# Mutating an antibody Fv against a bAvd-like protein

A glutamate sits among the largely nonpolar residues of this target site, where it takes hydrogen bonds from both the heavy chain (HC) and the light chain (LC) of an antibody Fv. The target is a bAvd-like domain-containing protein from Bacteria candidate phyla.

Target sequence: MKEAYGIWQGYLAHFPKANRFTLGSKIDDVFLAAIEYCFLASYAAVAEKQPLLDRAISRTDLIKLLLQLAWDIRALDNKKYAHLSEHLTEIGRMLGGWKRQLINKTPTNISREKQKE

Starting Fv: VH: DVQLQESGPSLVKPSQTLSLTCSVTGDSIKNGFWSWIRKFPGNRLEYMGYVMSKDMTYYNPSLKSRISITRDTSKNQYYLDLNSVTTEDTATYYCANAGGRYWGQGTLVTVSA VL: DIVLTQSPATLSVTPGNSVSLSCRASQSINKLLHWYQQKSHESPRLLIKFADILESGIPSRFSGSGSGTDFTLSINSVETEDFGMYFCQQVKSDPLTFGGGTKLEIK

In silico complex, binder last:
Amino acid sequence: MKEAYGIWQGYLAHFPKANRFTLGSKIDDVFLAAIEYCFLASYAAVAEKQPLLDRAISRTDLIKLLLQLAWDIRALDNKKYAHLSEHLTEIGRMLGGWKRQLINKTPTNISREKQKE
Amino acid sequence: DVQLQESGPSLVKPSQTLSLTCSVTGDSIKNGFWSWIRKFPGNRLEYMGYVMSKDMTYYNPSLKSRISITRDTSKNQYYLDLNSVTTEDTATYYCANAGGRYWGQGTLVTVSA
Amino acid sequence: DIVLTQSPATLSVTPGNSVSLSCRASQSINKLLHWYQQKSHESPRLLIKFADILESGIPSRFSGSGSGTDFTLSINSVETEDFGMYFCQQVKSDPLTFGGGTKLEIK
């Protein structure tokens, strides 16, 4: 469940009309796609989680780019952009960590694997 | 680009160990999940298990600890060992990556006296 | 184990017509289902991943739909190269399981 989407929805309500149903709608669609891929990855068999996480990361990166565009064209002010960007950067970090954990197990298990070598 | 190829005997006697090799080219097996799947006569597919990074494994409980999947990252190969085979282990054996994008061509293994 | 039931077991079709193949899961698997094609003496070929995502390099006449327990593979305007076996695979829970297959054959 993404706290960031709730923040975004609050900002979308005040998004300029000129951009709300184009850029605003696109950001919303990509947000919902990212949430769905995170949800499916949580339920997938472990060997199948990585493709879903890759899609979630790709969508998160696209949200960050589109938010930067919204800031560049003044559809988001500095405070709104900074607030959302901070959350998405953290989400991206958490998704990247989850992907690395799947590939290599948890960091605490790495020392046992290396002792066997 | 990524290619998998199974190799090993086509005939194994009951009670022996079935041993197969999957040779992988075009990607490193150090990362990802590398699996074995078999197809019985009559088109029934069975997922046998996988090996992943740090030589961690998953085995289908149906194989009751008869199975071992290992890898050699220096040769970019991974292996299936199935112990105490019976005629019911006669099948076409495939190696594949998780996700199912890349499959070997399959090798028929017959278990017969 | 999650059981996948495919129907029909055999489907006869004239090239140019469209068909739909069914896969039913014994419990909800969300969209966590793959579709494969396997022709005689070949390995399985991934067509659709996660119920509705077309795999790269697969013709757009193939599509997938469904969520939960009921899934469909659709082939618009079947071509002669499409005849063979089709399998679904659930990817929610280990052990991963396959359906019994549907044979698509020329009428």

All structures and outcomes here are computed predictions, untested by experiment. Numbering runs sequentially along each chain, and residues without an HC or LC label belong to the target.

The glutamate, Glu48, bonds to LC His34 and the backbone of HC Gly99. Nearby, the HC covers Val46 and Ala47, while the LC holds the backbone of Ala45 and lies against Leu40 and Tyr43. Each mutant is compared with the parent, the best design so far.

## HC p.Tyr59Ala

HC Tyr59, in CDR-H2, has no lasting contact with the target. The mutant's affinity is estimated to be close to that of the parent, which stays. Alanine makes no steady contact either, and although the pose shifts, the ring seems dispensable.

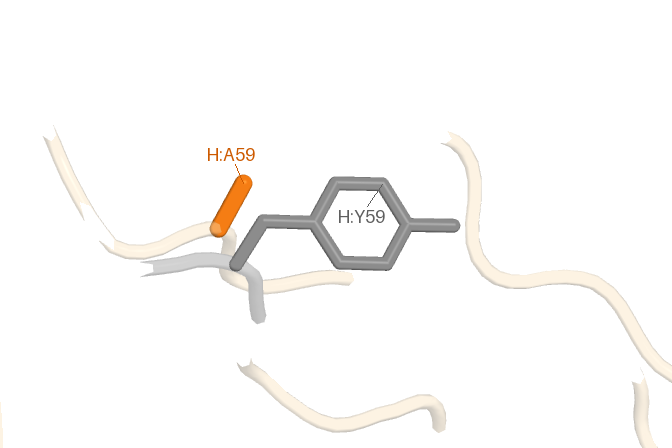
HC p.Tyr59Ala, with the old side chain gray and the new one orange; target residues, blue in other close-ups, are too distant to appear. The close-ups each come from a single predicted structure, whose polar contacts are dashed; only those that persist from model to model count as bonds in the text.

## HC p.Asn31Leu

HC Asn31, in CDR-H1, grazes Ile103. Scoring the mutation suggests unchanged binding, so the parent stands. Leucine rests more fully against Ile103, but this hydrophobic pairing apparently adds little.

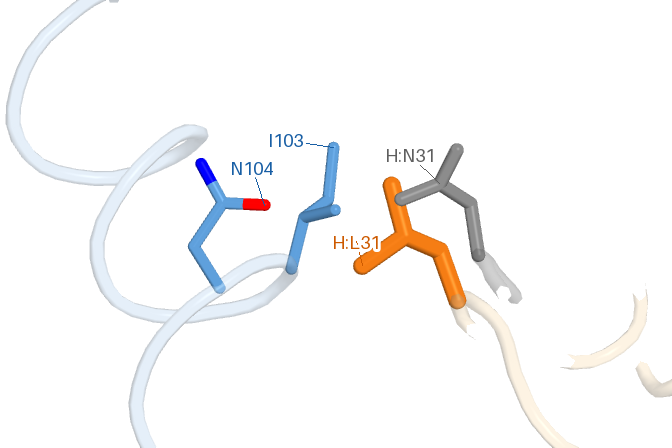
HC p.Asn31Leu beside target Ile103 and Asn104.

## HC p.Phe33Leu

HC Phe33, in CDR-H1, lies against Val46 and Ala47. If the binder takes on leucine here, its engagement is predicted to be severely impaired, and the mutation is dropped. The mutant has no reliable pose. A broad aromatic ring probably covers these small nonpolar residues in a way that leucine cannot.

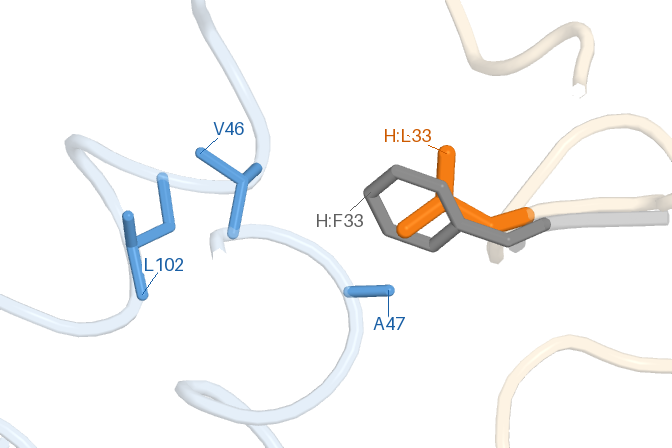
HC p.Phe33Leu with target Val46, Ala47 and Leu102.

## HC p.Ser53Asp

HC Ser53, in CDR-H2, hydrogen-bonds to the backbone of Ile103. The computed verdict on aspartate is neutral, and serine stays. Aspartate leans on Ile103 without that bond, the pose shifts, and HC Tyr50 leaves Ala47. The hydrogen bond therefore seems inessential.

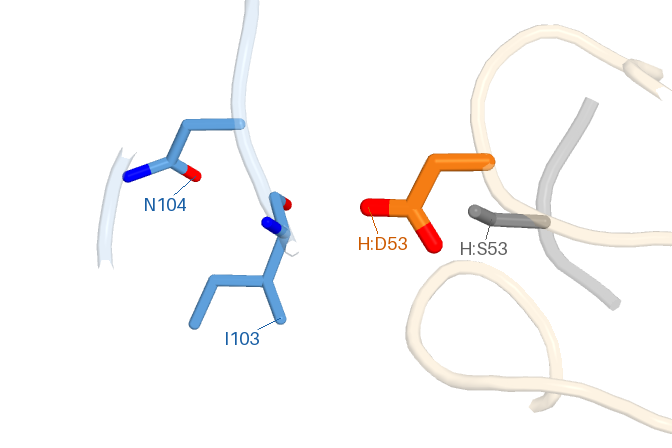
HC p.Ser53Asp near target Ile103 and Asn104.

## HC p.Gly32Gln

HC Gly32, in CDR-H1, makes no consistent target contact. In silico, glutamine should raise affinity, and this mutant becomes the parent.

Glutamine has no steady target contact either, but HC Tyr50 now reaches Val46. The benefit may be indirect: replacing a flexible glycine could steady the loop that carries HC Phe33.

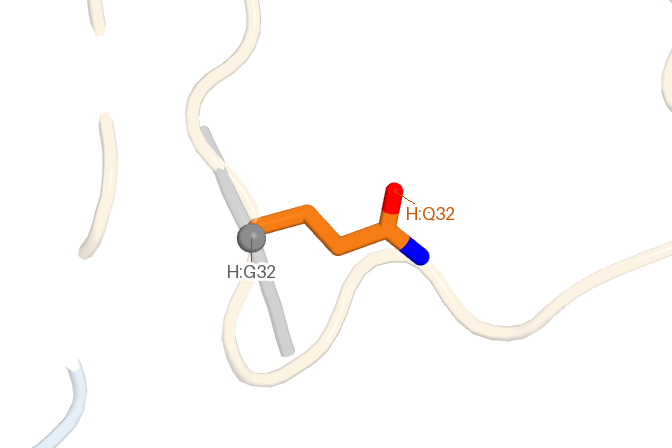
HC p.Gly32Gln, with no target residue near enough to draw.

## LC p.Asn30Gly

LC Asn30, in CDR-L1, rests on Phe39. The mutant's affinity is estimated to be lower than the parent's, so it is set aside. Glycine only brushes Tyr43, and HC Tyr50 loses Val46. Removing the side chain probably leaves this helical face less well covered.

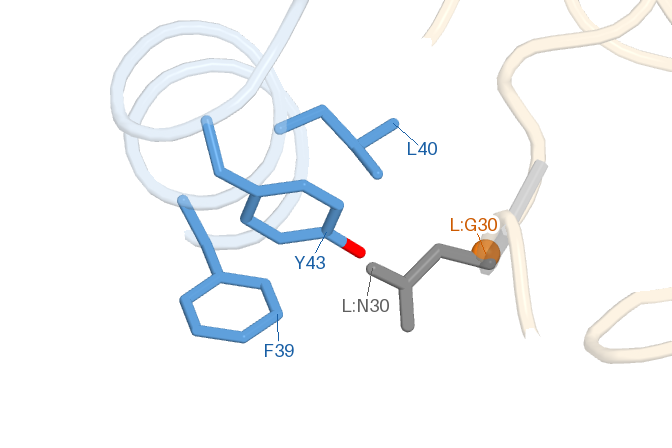
LC p.Asn30Gly with target Phe39, Leu40 and Tyr43.

## LC p.Leu32Asp

LC Leu32, in CDR-L1, nestles among Leu40, Tyr43 and Ala44. Scoring aspartate predicts far poorer binding, and leucine stays. No dependable pose emerges. The likely cost is trading a well-fitted hydrophobic side chain for a charge that must shed water in nonpolar surroundings.

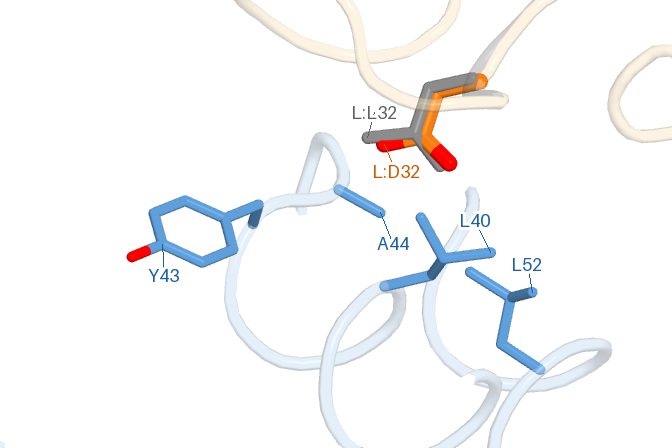
LC p.Leu32Asp laid onto the parent's pose, with target Leu40, Tyr43, Ala44 and Leu52.

## HC p.Met52Tyr

HC Met52, in CDR-H2, touches Ile103. With tyrosine here, engagement is expected to be preserved, and the parent is unchanged. Tyrosine keeps the Ile103 contact while HC Asn31 loses its own, suggesting that either bulky side chain can serve.

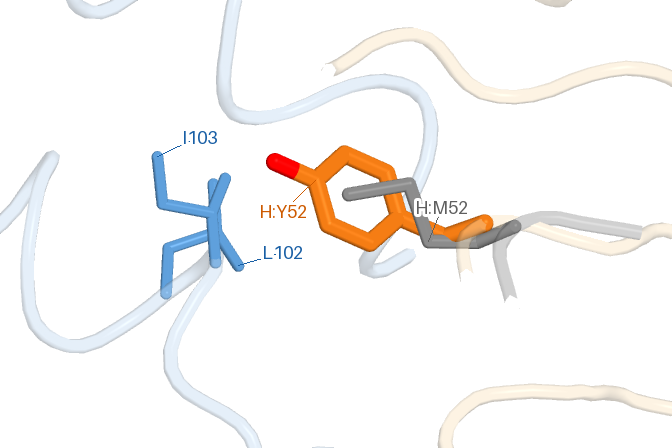
HC p.Met52Tyr beside target Leu102 and Ile103.

## LC p.Lys92Arg

LC Lys92, in CDR-L3, forms a backbone-to-backbone hydrogen bond with Ala45. The predicted verdict on arginine is neutral, so lysine remains.

Arginine keeps that bond, lies against Tyr43 and hydrogen-bonds to its backbone, while HC Tyr50 loses Val46. These changes may offset each other, or the main-chain bond may be what matters here.

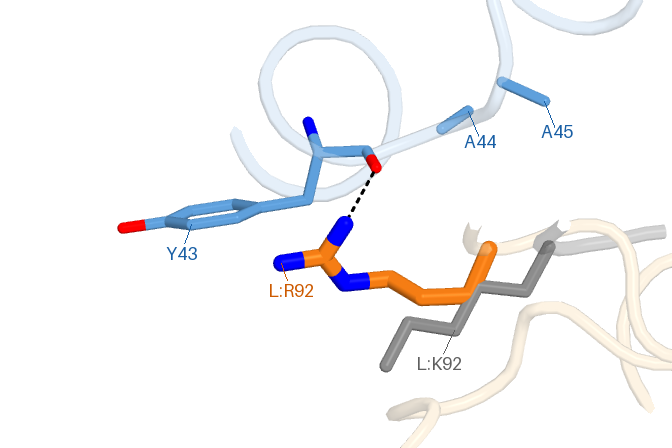
LC p.Lys92Arg with target Tyr43, Ala44 and Ala45.

## HC p.Tyr50Ile

HC Tyr50, in CDR-H2, covers Val46 and Ala47. In silico, isoleucine should lower affinity sharply, and it is rejected. The mutant cannot be placed on the target with confidence. A shorter, branched side chain presumably lacks the ring's reach and flat surface.

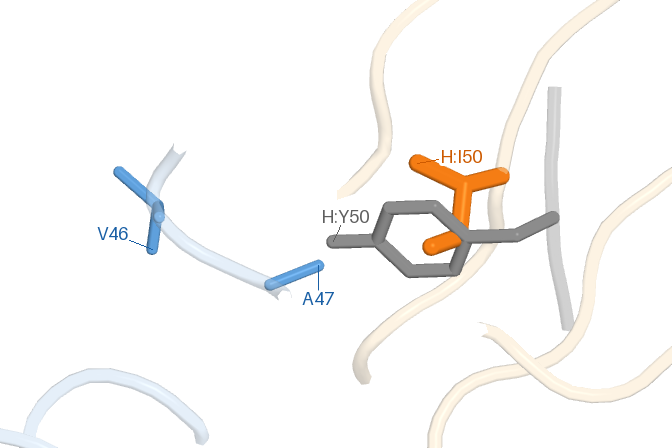
HC p.Tyr50Ile with target Val46 and Ala47.

## HC p.Ala98Val

HC Ala98, in CDR-H3, sits against Ala47. The valine mutant's estimated affinity is below the parent's, so alanine stays. Valine touches both Ala47 and Glu48, but HC Tyr50 loses Val46. Extra bulk may crowd an already snug part of the interface.

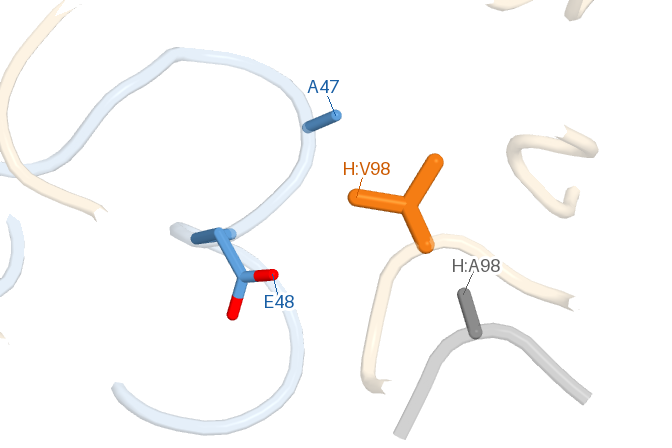
HC p.Ala98Val beside target Ala47 and Glu48.

## LC p.Lys49Ser

LC Lys49, a framework residue, holds its positive charge near that of Arg55. Scoring serine predicts better binding, and the mutation joins HC p.Gly32Gln in the parent.

Serine hydrogen-bonds to Arg55. Elsewhere, the backbone of HC Asn31 bonds to Gln50 and HC Phe33 reaches Leu102. Relief of charge repulsion is a plausible cause, although HC Arg101 now brings another positive charge near Arg55.

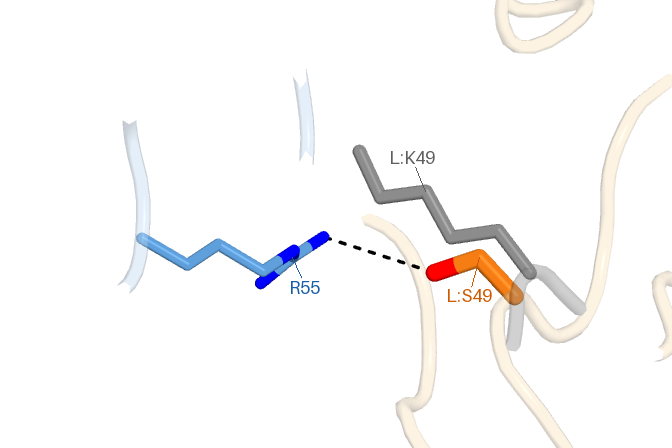
LC p.Lys49Ser with target Arg55.

## LC p.Leu32Phe

This mutation puts an aromatic ring where LC Leu32 meets Leu40, Tyr43 and Ala44. If the binder takes it on, engagement is predicted to be greatly impaired, so leucine is kept. As with aspartate, no trustworthy pose results. Hydrophobicity alone seems insufficient, and the position probably also requires leucine's size and shape.

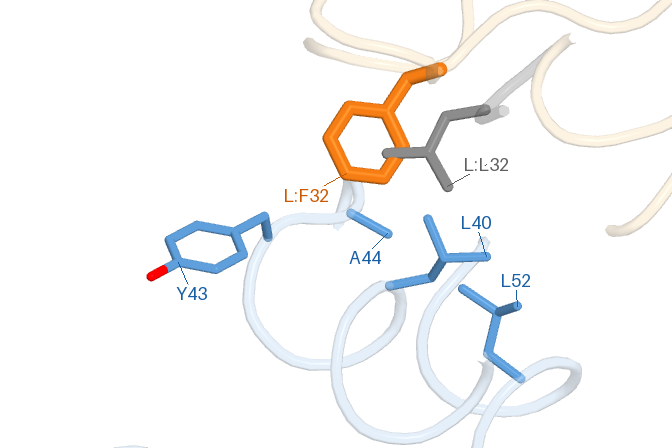
LC p.Leu32Phe among target Leu40, Tyr43, Ala44 and Leu52.

## HC p.Ser53Glu

In the current parent, HC Ser53 has no stable target contact. The computed verdict on glutamate is a loss, and the parent stands.

The pose shifts, bringing the glutamate and HC Met56 against Ile103. Meanwhile HC Asn31 loses Ile103, HC Phe33 loses Leu102, and LC Lys31 no longer rests against Glu36. Aspartate was tolerated in an earlier parent, so the longer side chain or the changed context is a likelier cause than charge alone.

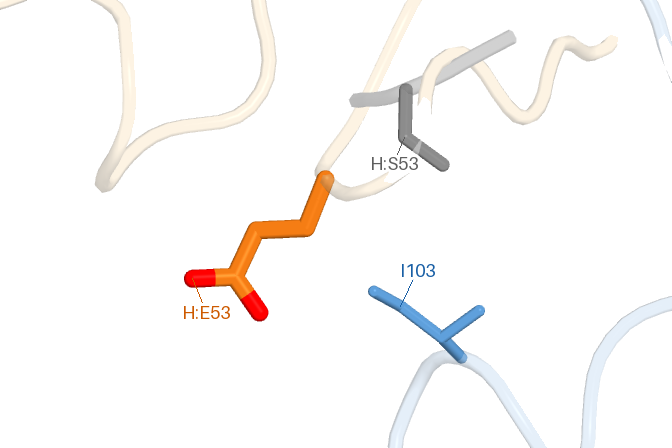
HC p.Ser53Glu near target Ile103, with the parent laid onto the new pose.

## LC p.Asn30Ile

LC Asn30 now only skims Phe39, Leu40 and Tyr43. In silico, isoleucine should raise affinity, and it is carried into the parent. It settles against Leu40 and Tyr43. Together with the glycine result, this suggests that the helix rewards a nonpolar side chain large enough to reach it.

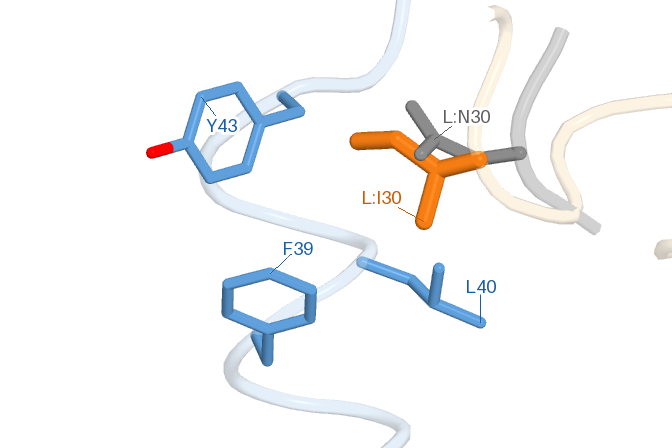
LC p.Asn30Ile with target Phe39, Leu40 and Tyr43.

## LC p.Asp94Tyr

LC Asp94, in CDR-L3, makes glancing contact with Ala45. The mutant's affinity is estimated to be lower than the parent's, and it is discarded.

Tyrosine lies against Ala45 and Val46 and bonds to the backbone of Ala47, while LC Leu96 meets Glu48. However, Glu48 loses its hydrogen bonds to HC Gly99 and LC His34. The added packing probably cannot repay the cost of depriving a carboxylate of these partners.

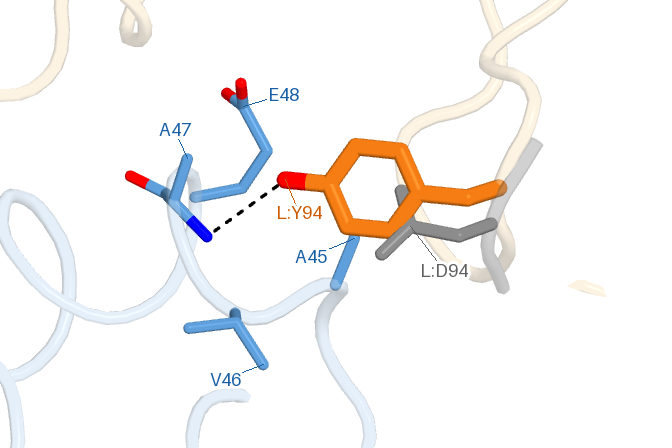
LC p.Asp94Tyr with target Ala45, Val46, Ala47 and Glu48.

## HC p.Tyr50Ile in the current parent

HC Tyr50 now touches only Ala47. Scoring isoleucine in this setting predicts far poorer binding, so tyrosine stays. Isoleucine scarcely reaches Ala47, HC Phe33 loses Val46, and HC Met52 loses Ile103. The ring may support its neighbours' contacts as well as making its own.

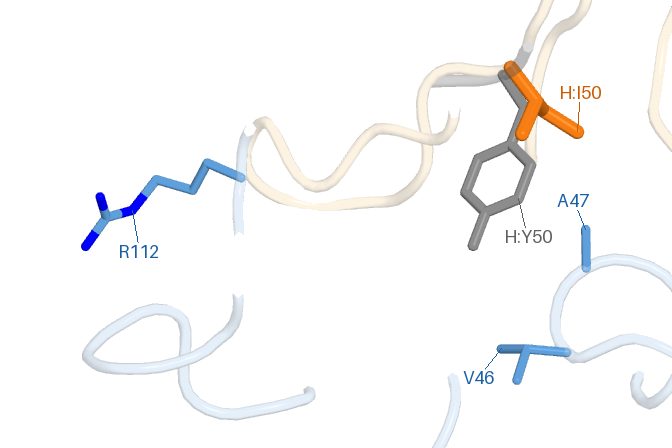
HC p.Tyr50Ile with target Val46, Ala47 and Arg112.

## The resulting design

The best design combines HC p.Gly32Gln, LC p.Lys49Ser and LC p.Asn30Ile. It is predicted to bind far better than the starting Fv, with moderate confidence in the modelled interface. In this model, Arg55 forms a salt bridge with LC Glu55 and remains near HC Arg101, while its hydrogen bond to LC Ser49 is no longer seen.

Final Fv: VH: DVQLQESGPSLVKPSQTLSLTCSVTGDSIKNQFWSWIRKFPGNRLEYMGYVMSKDMTYYNPSLKSRISITRDTSKNQYYLDLNSVTTEDTATYYCANAGGRYWGQGTLVTVSA VL: DIVLTQSPATLSVTPGNSVSLSCRASQSIIKLLHWYQQKSHESPRLLISFADILESGIPSRFSGSGSGTDFTLSINSVETEDFGMYFCQQVKSDPLTFGGGTKLEIK

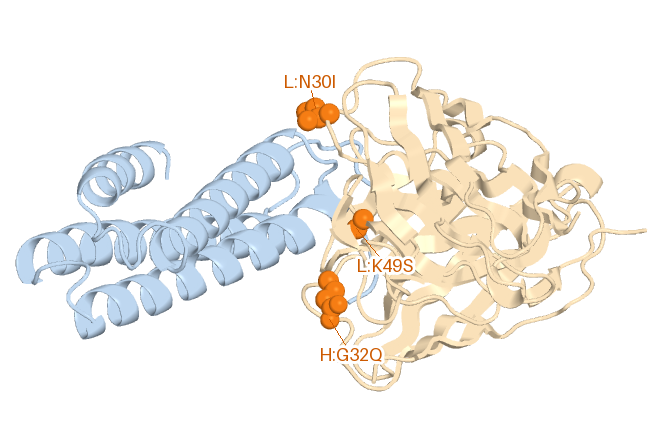
The whole final complex, with the target pale blue, the binder pale orange and side chains that differ from the start as orange spheres.

## What this target wants

Around Val46 and Ala47, the predictions favor aromatic rings at HC 33 and HC 50 and a small residue at HC 98. Against Leu40 and Tyr43, they favor leucine at LC 32 and a nonpolar side chain such as isoleucine at LC 30. They prefer neutral serine to lysine at LC 49, near Arg55, and glutamine to glycine at HC 32, probably for an indirect reason.

The favored design also keeps Glu48 bonded to HC Gly99 and LC His34, and Ala45 bonded to the backbones of LC Val91 and LC Lys92. Mutations facing Ile103 bring no predicted gain.

The predictions argue against replacing either HC ring with an aliphatic side chain, putting aspartate or phenylalanine at LC 32, removing the side chain at LC 30, or placing glutamate at HC 53. They also disfavor extra bulk near Glu48, even when it adds contacts.